# Fitting an antibody to a nuclear transport factor 2 family protein

A tryptophan flanked by glycines sits near the end of our target, a nuclear transport factor 2 family protein from Actinomycetes. It shares the binding site with a helix and several strands, which mix acidic and hydrophobic side chains. Every structure and binding effect described here is a computed prediction, and none has been measured.

The target sequence: MPAHGGFAPAPEDVEEVLAWFARYDALAVARDIEAMADQAMFPVNEVTDGQAETCDRERFVAQMTQELGGAGDIAMESARTPHFINENLVFVVTDATITAAGHSQQVRYGDLLVRCGGEWKFQTMVQGGWGES

The starting antibody Fv: VH: QVQLVQSGAEVKKPGASVKVSCKASGYTLFNHKLNWMRQAPGQGLEWMGWINPILVYSKYADKFQGRVTFTLDTSISTAYMELSRLRSDDTAVYYCARDMGFSIRFAYWGQGTLVTVSS VL: DVVMTQSPLSLPVTLGQPASISCRSSQSLLDSSGNNYLHWYLQKPGQSPQLLIYKASNRFSGVPDRFSGSGSGTDFTLKISRVEAEDVGVYYCMQSLELPYTFGQGTKLEIK

This is the structural model for those sequences.
């Protein structure tokens, strides 16, 4: 029997996670790549359809710089659903609409957050490939 | 199934432009970077650049900077590569190729589009 | 730009025998997490390239286990343990550590 089956988050636990994401999103909009990297526990897992890999801080910063570095204004509207495993582990599903250069696209992705020294840090990023199988 | 289907072959005169399309089937949206490569007859592969379809942001290899533009029409799940001021040495097969996940490069390729530039 | 150098450029092989293709980069492709940003592709006659190996040693989905990649830093090898007729084509290595992404010249594998 799993020892963790009884954890039920309070509204405050959910709000703490959502507030963490609001701060992270603001860092991404501001393109503060080093501050974004500070929100991760390295090595970070990067998971997609049937594949997994790891990323150290240096590669994370390089990837985010390439991904965000020349983009124009970005707007993001998101709905996030936390799924607590226990008080120290939460998997968060994000449904977001991202608007850039007059184009809007809907995305869905996941993040595993781990509590590390009293702070939430993300450790796993989950992004679907084509998703058809 | 995932497929990238490109537009048909083109014959152009020097100085003209060409616009090659790359349509994703199986899904209506691109979620990952779409790369463009070319291959001159009897030669190797050359990366031209990519577009991030979520952020609508492109990187171009320096060789093509100023002559190439990548665009999207997300309503029909189609990407475009336009190459201007064509020269005879732009004769090549042009490919689109999609990444998978975070760092798996060119996981899926279109069938290629032959562009012939001749006077 | 990172220069990718393949050898040999032409590789005639007897069916059922092993084959080995070398790729060298002008700078290290290794990061501090142990990832090598080097990939291998096969372009069969009349076809688009297809991904075989990503990040030096990871076999892409659907690729037969007779294909393996090894190496680190600047020197990489693609091996085919037993060449089959369907393996004919041009093999390319490609680095994705830095923009622009760059390919090797290609190695044409043919059956003797």
């Amino acid at each position: 029997m799993p020892a963790h089956g009884g954890f039920a988050p309070a509204p405050e636990d959910v709000e703490e996670v959502l507030a963490w994401f609001a701060r992270y999103d603001a860092l991404a909009v501001a393109r503060d790549i080093e501050a974004m990297a500070d929100q991760a526990m390295f090595p970070v897992n990067e998971v997609t359809d049937g594949q997994a890999e790891t990323c150290d801080r240096e590669r994370f910063v390089a990837q985010m710089t390439q991904e965000l570095g020349g983009a124009g204004d970005i707007a993001m509207e998101s709905a996030r659903t936390p799924h607590f495993i226990n008080e120290n582990l939460v998997f968060v599903v994000t449904d977001a609409t991202i608007t850039a250069a007059g184009h809007s696209q809907q995305v869905r992705y996941g993040d595993l957050l781990v509590r590390c020294g009293g702070e939430w840090k993300f450790q796993t990023m989950v992004q679907g490939g084509w998703g058809e199988s | 199934q995932v497929q990238l289907v490109q537009s048909g072959a083109e014959v152009k005169k020097p100085g003209a432009s060409v616009k090659v399309s790359c349509k994703a089937s199986g899904y209506t949206l691109f979620n990952h970077k779409l790369n463009w490569m070319r291959q001159a007859p009897g030669q190797g592969l050359e990366w031209m650049g990519w577009i991030n379809p979520i952020l609508v942001y492109s990187k171009y290899a320096d060789k093509f900077q100023g002559r190439v533009t990548f665009t999207l029409d997300t309503s029909i799940s189609t990407a475009y590569m336009e190459l201007s001021r064509l020269r005879s040495d732009d004769t090549a097969v042009y490919y689109c190729a999609r990444d998978m996940g975070f760092s798996i490069r060119f996981a899926y390729w279109g069938q290629g589009t032959l562009v012939t530039v001749s006077s | 730009d990172v220069v990718m150098t393949q050898s040999p450029l032409s590789l005639p092989v007897t069916l059922g025998q092993p084959a080995s293709i070398s790729c060298r980069s002008s700078q290290s492709l290794l990061d501090s997490s142990g990832n090598n940003y080097l990939h291998w592709y096969l372009q069969k006659p009349g076809q688009s390239p297809q991904l075989l190996i990503y990040k030096a040693s990871n076999r892409f989905s659907g690729v037969p286990d007779r294909f393996s990649g090894s190496g680190s830093g600047t020197d990489f090898t693609l091996k085919i343990s037993r060449v089959e007729a369907e393996d004919v084509g041009v093999y390319y290595c490609m680095q994705s550590l830095e923009l622009p992404y760059t390919f090797g010249q290609g190695t044409k594998l043919e059956i003797k």

H: and L: mark the antibody's heavy and light chains, each numbered sequentially, and target residues have no prefix. Each design is compared with the parent sequence, meaning the best one so far.

## 1. What do L:S61T and L:L99F do?

L:Ser61 in CDR-L2 only grazes Gln51, and L:Leu99 in CDR-L3 just reaches Gln66. With both changed, the design ranks lower, so the parent sequence stays.

The threonine hydrogen-bonds to Gln51 and the phenylalanine rests against Gln66, but L:Ser32 loses its backbone hydrogen bond to Asp56. That loss may outweigh the gains.

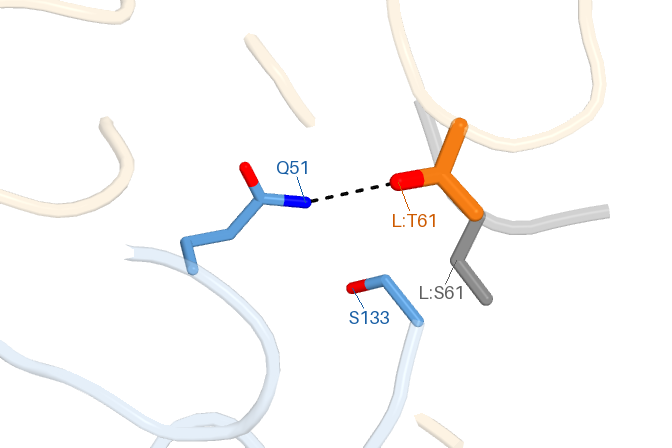
L:S61T beside Gln51 and Ser133, with the old side chain in gray, the new one in orange and target residues in blue. Only one of the repeated predictions is pictured each time, with dashes for its possible hydrogen bonds; the text follows the consensus of the predictions, so the two can differ.

## 2. Does H:T28N make a difference?

H:Thr28 in CDR-H1 has no lasting contact with the target. The design ranks about the same, and the change is not kept.

Asparagine finds no partner either, which probably explains the tie. Elsewhere, a hydrogen bond to Gly129 appears while one to Gln105 disappears.

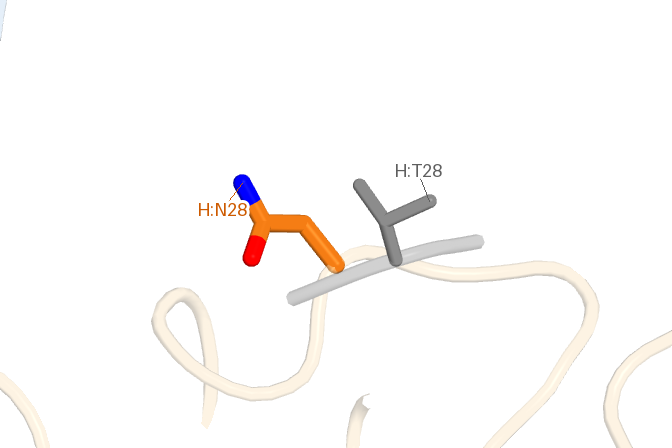
H:T28N, with the old binder overlaid on the new pose and no target residue near enough to draw.

## 3. What happens with H:V56H and H:F102R?

H:Val56 in CDR-H2 touches Ala100, Ala101 and His103, while H:Phe102 in CDR-H3 lies against Glu46, Met125 and Gln127. This pair ranks far lower and is dropped.

No reliable binding pose emerges. Both changes make hydrophobic contact residues polar, so either could be responsible.

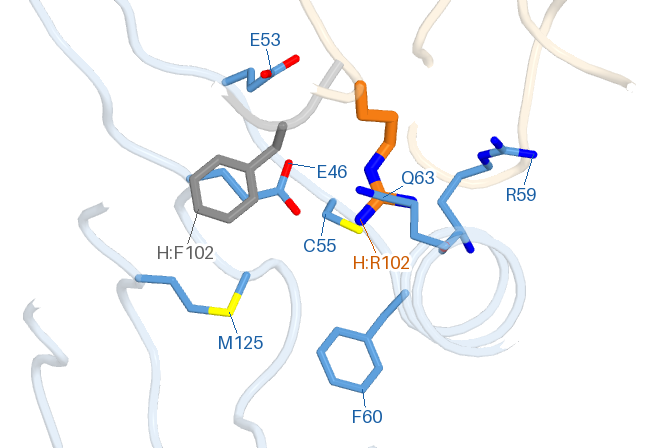
H:F102R overlaid on the earlier pose, among Glu46, Glu53, Phe60 and Met125.

## 4. How does H:F102T fare?

Here a small, polar threonine replaces the ring that meets Glu46, Met125 and Gln127. The design ranks far lower, leaving the parent sequence in place.

Again the antibody cannot be placed with confidence. Since this change comes alone, it suggests that the phenylalanine anchors the interface.

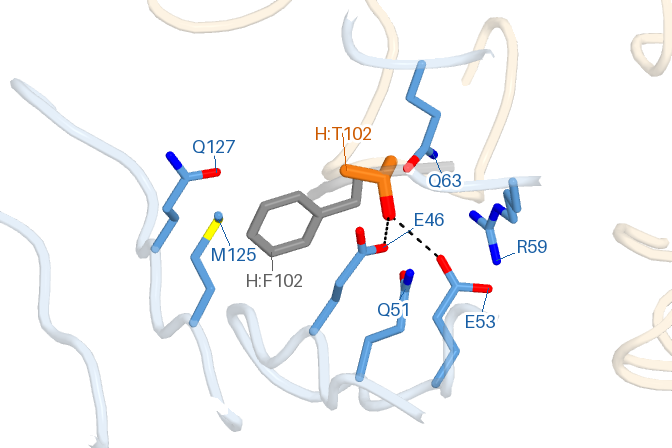
H:F102T near Glu46, Met125 and Gln127.

## 5. What comes of H:F30V with H:I54L?

H:Phe30 in CDR-H1 leans on Trp130, the tryptophan in the target's tail, and H:Ile54 in CDR-H2 touches Ile98. The design ranks higher and becomes the parent sequence.

The valine meets Gln105, while the leucine spans Ile98, Gln105 and Val107. The backbone of H:Asn31 now hydrogen-bonds to Trp130, and H:His32 bonds to the backbone of Gly129. A better-seated CDR-H1 or broader strand contact could explain the gain.

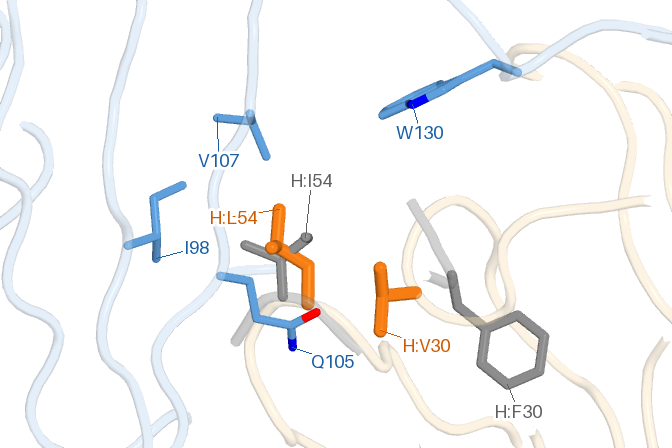
H:I54L and H:F30V with Ile98, Gln105, Val107 and Trp130.

## 6. How does H:F102K suit its acidic neighbors?

In the new parent sequence, H:Phe102 contacts Glu46, Val47, Thr48, Glu53 and Trp130. Lysine in its place ranks far lower and is discarded.

There is no dependable pose to inspect. Despite the nearby glutamates, positive charge apparently cannot substitute for a broad hydrophobic ring.

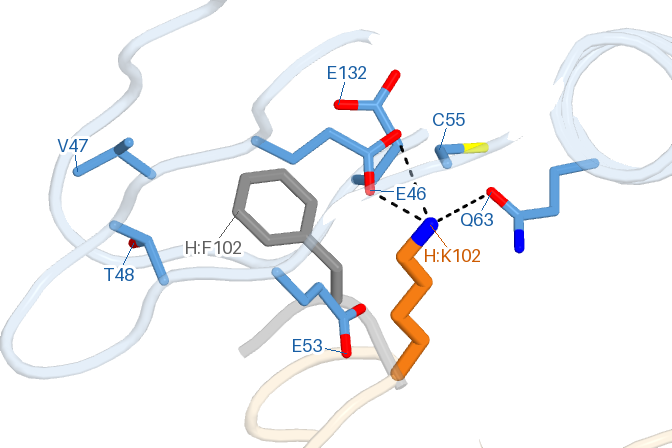
H:F102K among Glu46, Val47, Thr48 and Glu53.

## 7. What do H:M100R and L:F60H change?

H:Met100 in CDR-H3 rests on Gly131 and Glu132, whereas L:Phe60 in CDR-L2 has no regular target partner. Together the changes rank higher, and both carry forward.

The arginine forms a salt bridge with Glu53, hydrogen-bonds to the Trp130 backbone and touches Glu132, which the histidine also reaches. H:Phe102 gains backbone hydrogen bonds to Glu46 and Arg59. Matching the acidic surface with positive charge is a plausible cause, though the histidine may contribute.

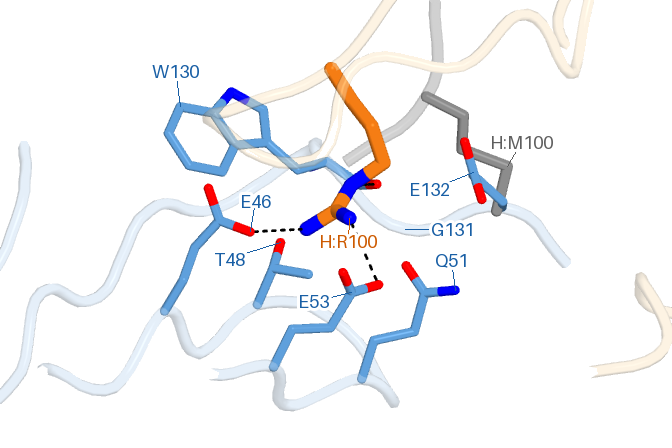
H:M100R with Glu46, Glu53, Trp130 and Glu132.

## 8. Where do H:I104E and L:K55E lead?

H:Ile104 in CDR-H3 brushes Arg59 and Gln63, and L:Lys55 in CDR-L2 forms a salt bridge with Glu53. With glutamate at both positions, the design ranks far lower and is set aside.

H:Glu104 hydrogen-bonds to Gln51, but L:Glu55 hardly reaches Arg59. Glu53 loses its pairing with both the lysine and H:Arg100, which bridges to Glu132 instead. The added negative charge probably suits this acidic patch poorly.

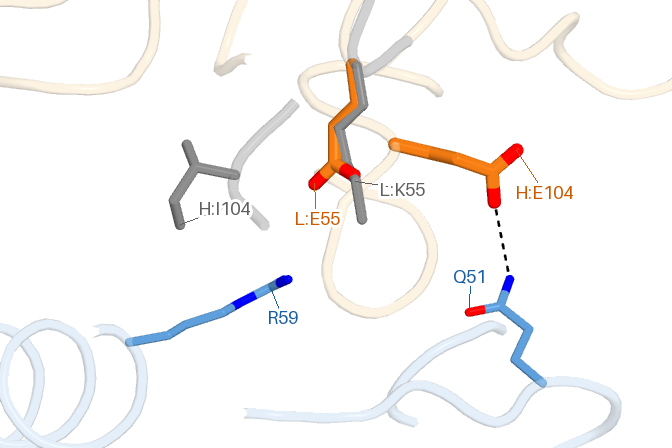
H:I104E and L:K55E near Gln51 and Arg59, with the old binder overlaid on the new pose.

## 9. What about H:I104Y alone?

This change puts an aromatic ring where isoleucine skims Arg59 and Gln63. It ranks lower, so the isoleucine stays.

Tyrosine packs against Gln63, while H:Phe102 loses touch with the target's Phe60. The ring may disturb that anchor, but new contacts also form elsewhere, leaving the cause unclear.

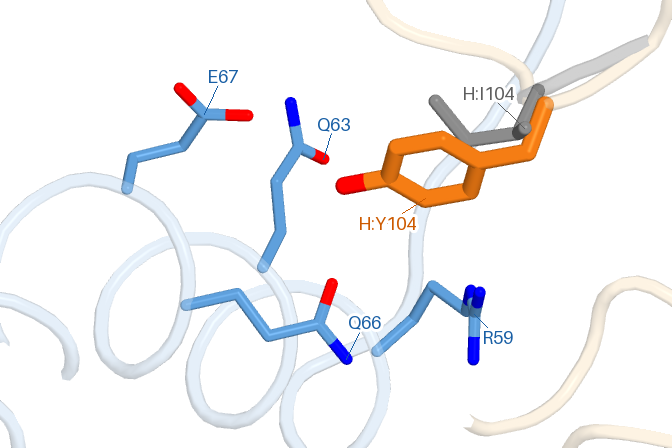
H:I104Y beside Arg59, Gln63, Gln66 and Glu67.

## 10. How do H:G101H and L:Y37W play out?

H:Gly101 in CDR-H3 makes only glancing contact with Glu46, Gln63 and Trp130, and L:Tyr37 in CDR-L1 lies against Arg59. The result ranks far lower, and neither change is kept.

Histidine reaches Trp130 and the new tryptophan still meets Arg59. However, the backbone hydrogen bonds from H:Asn31 to Trp130 and from H:Phe102 to Glu46 and Arg59 vanish. Either new ring might be displacing the loops.

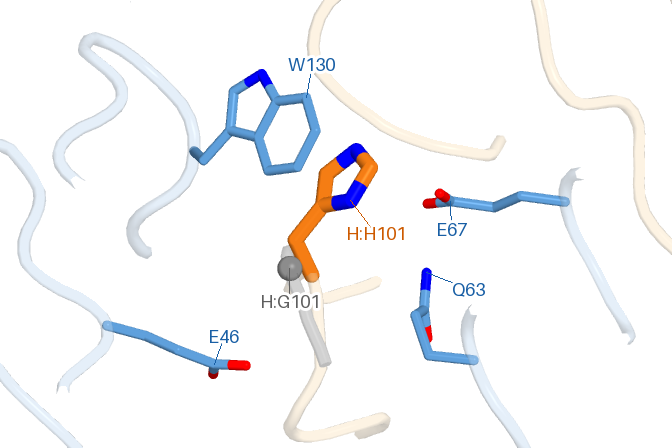
H:G101H among Glu46, Gln63, Glu67 and Trp130.

## 11. What follows from H:L54F and H:Y57W?

In CDR-H2, H:Leu54 covers Ile98, Gln105 and Val107, while H:Tyr57 touches Glu67, Gly70 and Ala71. Enlarging both ranks lower, and the parent sequence stands.

Phenylalanine keeps the same partners, and tryptophan adds Gln66, Gly69 and a hydrogen bond to the Glu67 backbone. Meanwhile, H:Phe102 loses its bond to Glu46 and its contact with Cys55. The extra packing may come at CDR-H3's expense.

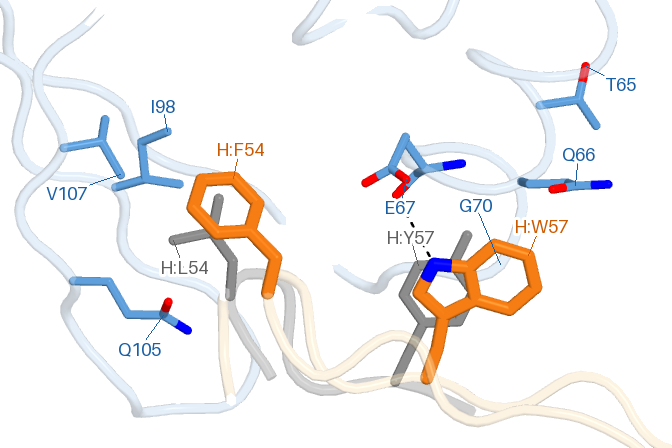
H:Y57W and H:L54F with Gln66, Glu67, Gly70, Ile98, Gln105 and Val107.

## 12. Does H:T28N matter in the current parent sequence?

H:Thr28 still lacks a steady target partner. The ranking is essentially unchanged, and threonine remains.

Asparagine again makes no stable contact, although H:Arg100 picks up a hydrogen bond to Gln51. Position 28 seems peripheral.

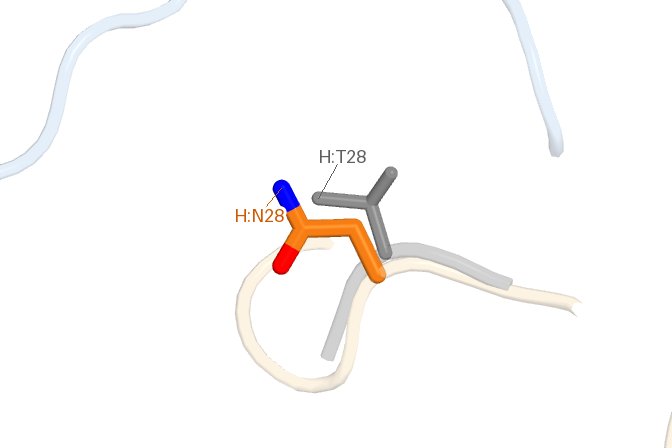
H:T28N, with no target residue close enough to show.

## 13. What does H:G101I do?

A branched hydrophobic side chain replaces the glycine that grazes Glu46, Gln63 and Trp130. This design ranks higher and takes over as the parent sequence.

Isoleucine packs against Glu67 and Trp130, probably filling space between the helix and the tail. H:Lys33 and H:Asn52 gain hydrogen bonds to Gln66, though some bonds elsewhere are lost. There is evidently room for a side chain here, so design 10 may have suffered from histidine's shape or polarity, or from L:Y37W.

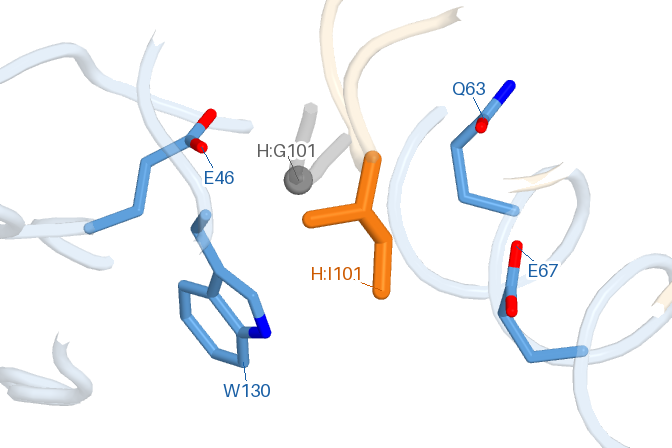
H:G101I among Glu46, Gln63, Glu67 and Trp130.

## 14. How does H:H32Y combine with L:Y37W?

H:His32 in CDR-H1 hydrogen-bonds to the Gly129 backbone and touches Trp130, while L:Tyr37 rests on Arg59. The combination ranks far lower and is dropped.

The antibody shifts, with the new tyrosine bonding to Thr48 and Asp49 and the tryptophan contacting Glu53 and Arg59. CDR-H1's lost contacts with the tail may be the cause. L:Y37W is also suspect after design 10, but it is never tested alone.

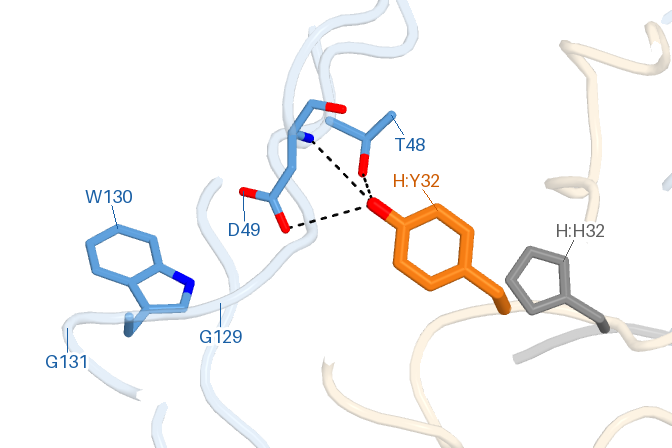
H:H32Y with Thr48, Asp49, Gly129 and Trp130.

## 15. What is the effect of H:L55F with H:F102S?

H:Leu55 in CDR-H2 touches Leu68, Gly70 and Ile74. H:Phe102 now nestles among Glu46, Cys55, Phe60, Gln63, Met64, Met125 and Trp130. Changing both ranks far lower, so neither change carries forward.

H:Phe55 meets Glu67, Leu68 and Ile74. Serine hydrogen-bonds to Glu46 and retains a backbone bond to Gln63, but gives up the hydrophobic contacts. Given designs 4 and 6, the missing ring is the likelier cause.

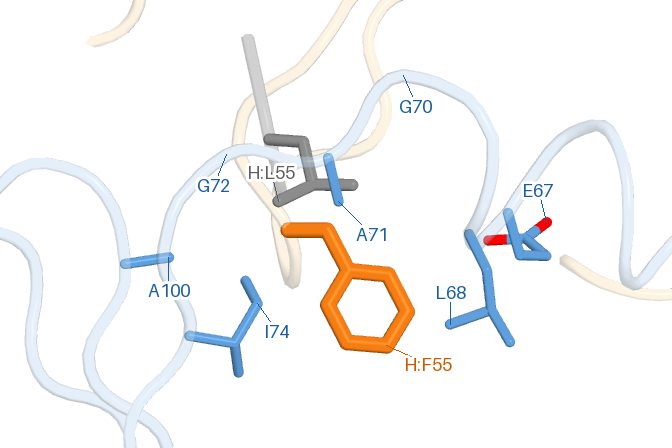
H:L55F near Glu67, Leu68, Gly70 and Ile74.

## 16. What do H:R100M and H:R105Y do together?

In CDR-H3, H:Arg100 forms salt bridges with Glu46 and Glu53, bonds to Gln51 and touches Glu132. H:Arg105 pairs with Glu53 and Glu132. Without these arginines, the design ranks far lower and is not kept.

Methionine scarcely reaches Gln51, tyrosine hydrogen-bonds to it, and the pose shifts, costing CDR-H1 contacts with Gly129 and Trp130. The salt bridges probably help position the whole antibody.

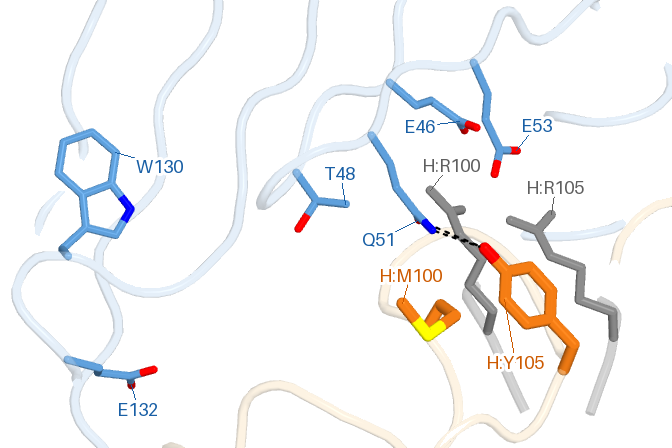
H:R100M and H:R105Y with Glu46, Gln51, Glu53 and Glu132.

## What does this target want from a binder?

The best overall is design 13, which ranks far higher than the start. It carries H:F30V, H:I54L, H:M100R, H:G101I and L:F60H.

Its sequence: VH: QVQLVQSGAEVKKPGASVKVSCKASGYTLVNHKLNWMRQAPGQGLEWMGWINPLLVYSKYADKFQGRVTFTLDTSISTAYMELSRLRSDDTAVYYCARDRIFSIRFAYWGQGTLVTVSS VL: DVVMTQSPLSLPVTLGQPASISCRSSQSLLDSSGNNYLHWYLQKPGQSPQLLIYKASNRHSGVPDRFSGSGSGTDFTLKISRVEAEDVGVYYCMQSLELPYTFGQGTKLEIK

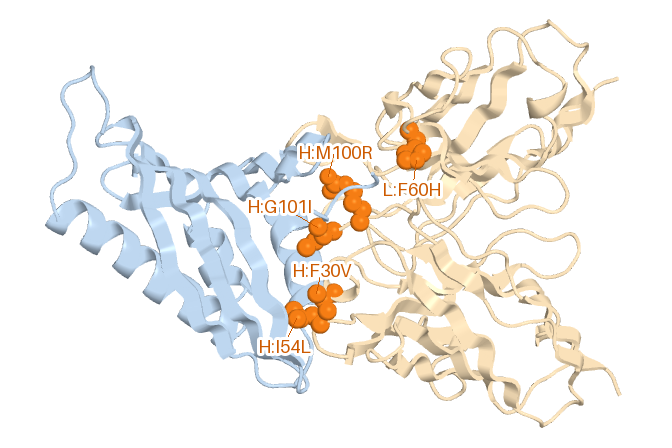
The final complex, with the target in pale blue, the binder in pale orange and side chains that differ from the start as orange spheres.

The predictions favor a CDR-H3 with a hydrophobic center and positive flanks. H:Phe102 fits against Cys55, Phe60, Met64 and Met125, and H:Ile101 spans Glu67 and Trp130. Single changes support both choices. Around them, H:Arg100, H:Arg105 and L:Lys55 complement the acidic patch of Glu46, Glu53 and Glu132, although that evidence comes from paired changes.

Farther out, the favored design has moderately sized aliphatic residues at H:Val30, H:Leu54 and H:Leu55. It also keeps H:His32 against the target's tail and L:Tyr37 against Arg59.

For predicted binding, avoid small polar or charged replacements for H:Phe102, and avoid removing positive charge or adding acids near Glu53. Treat larger aromatics around the rim with caution, since they often make new contacts in the models while established ones are lost.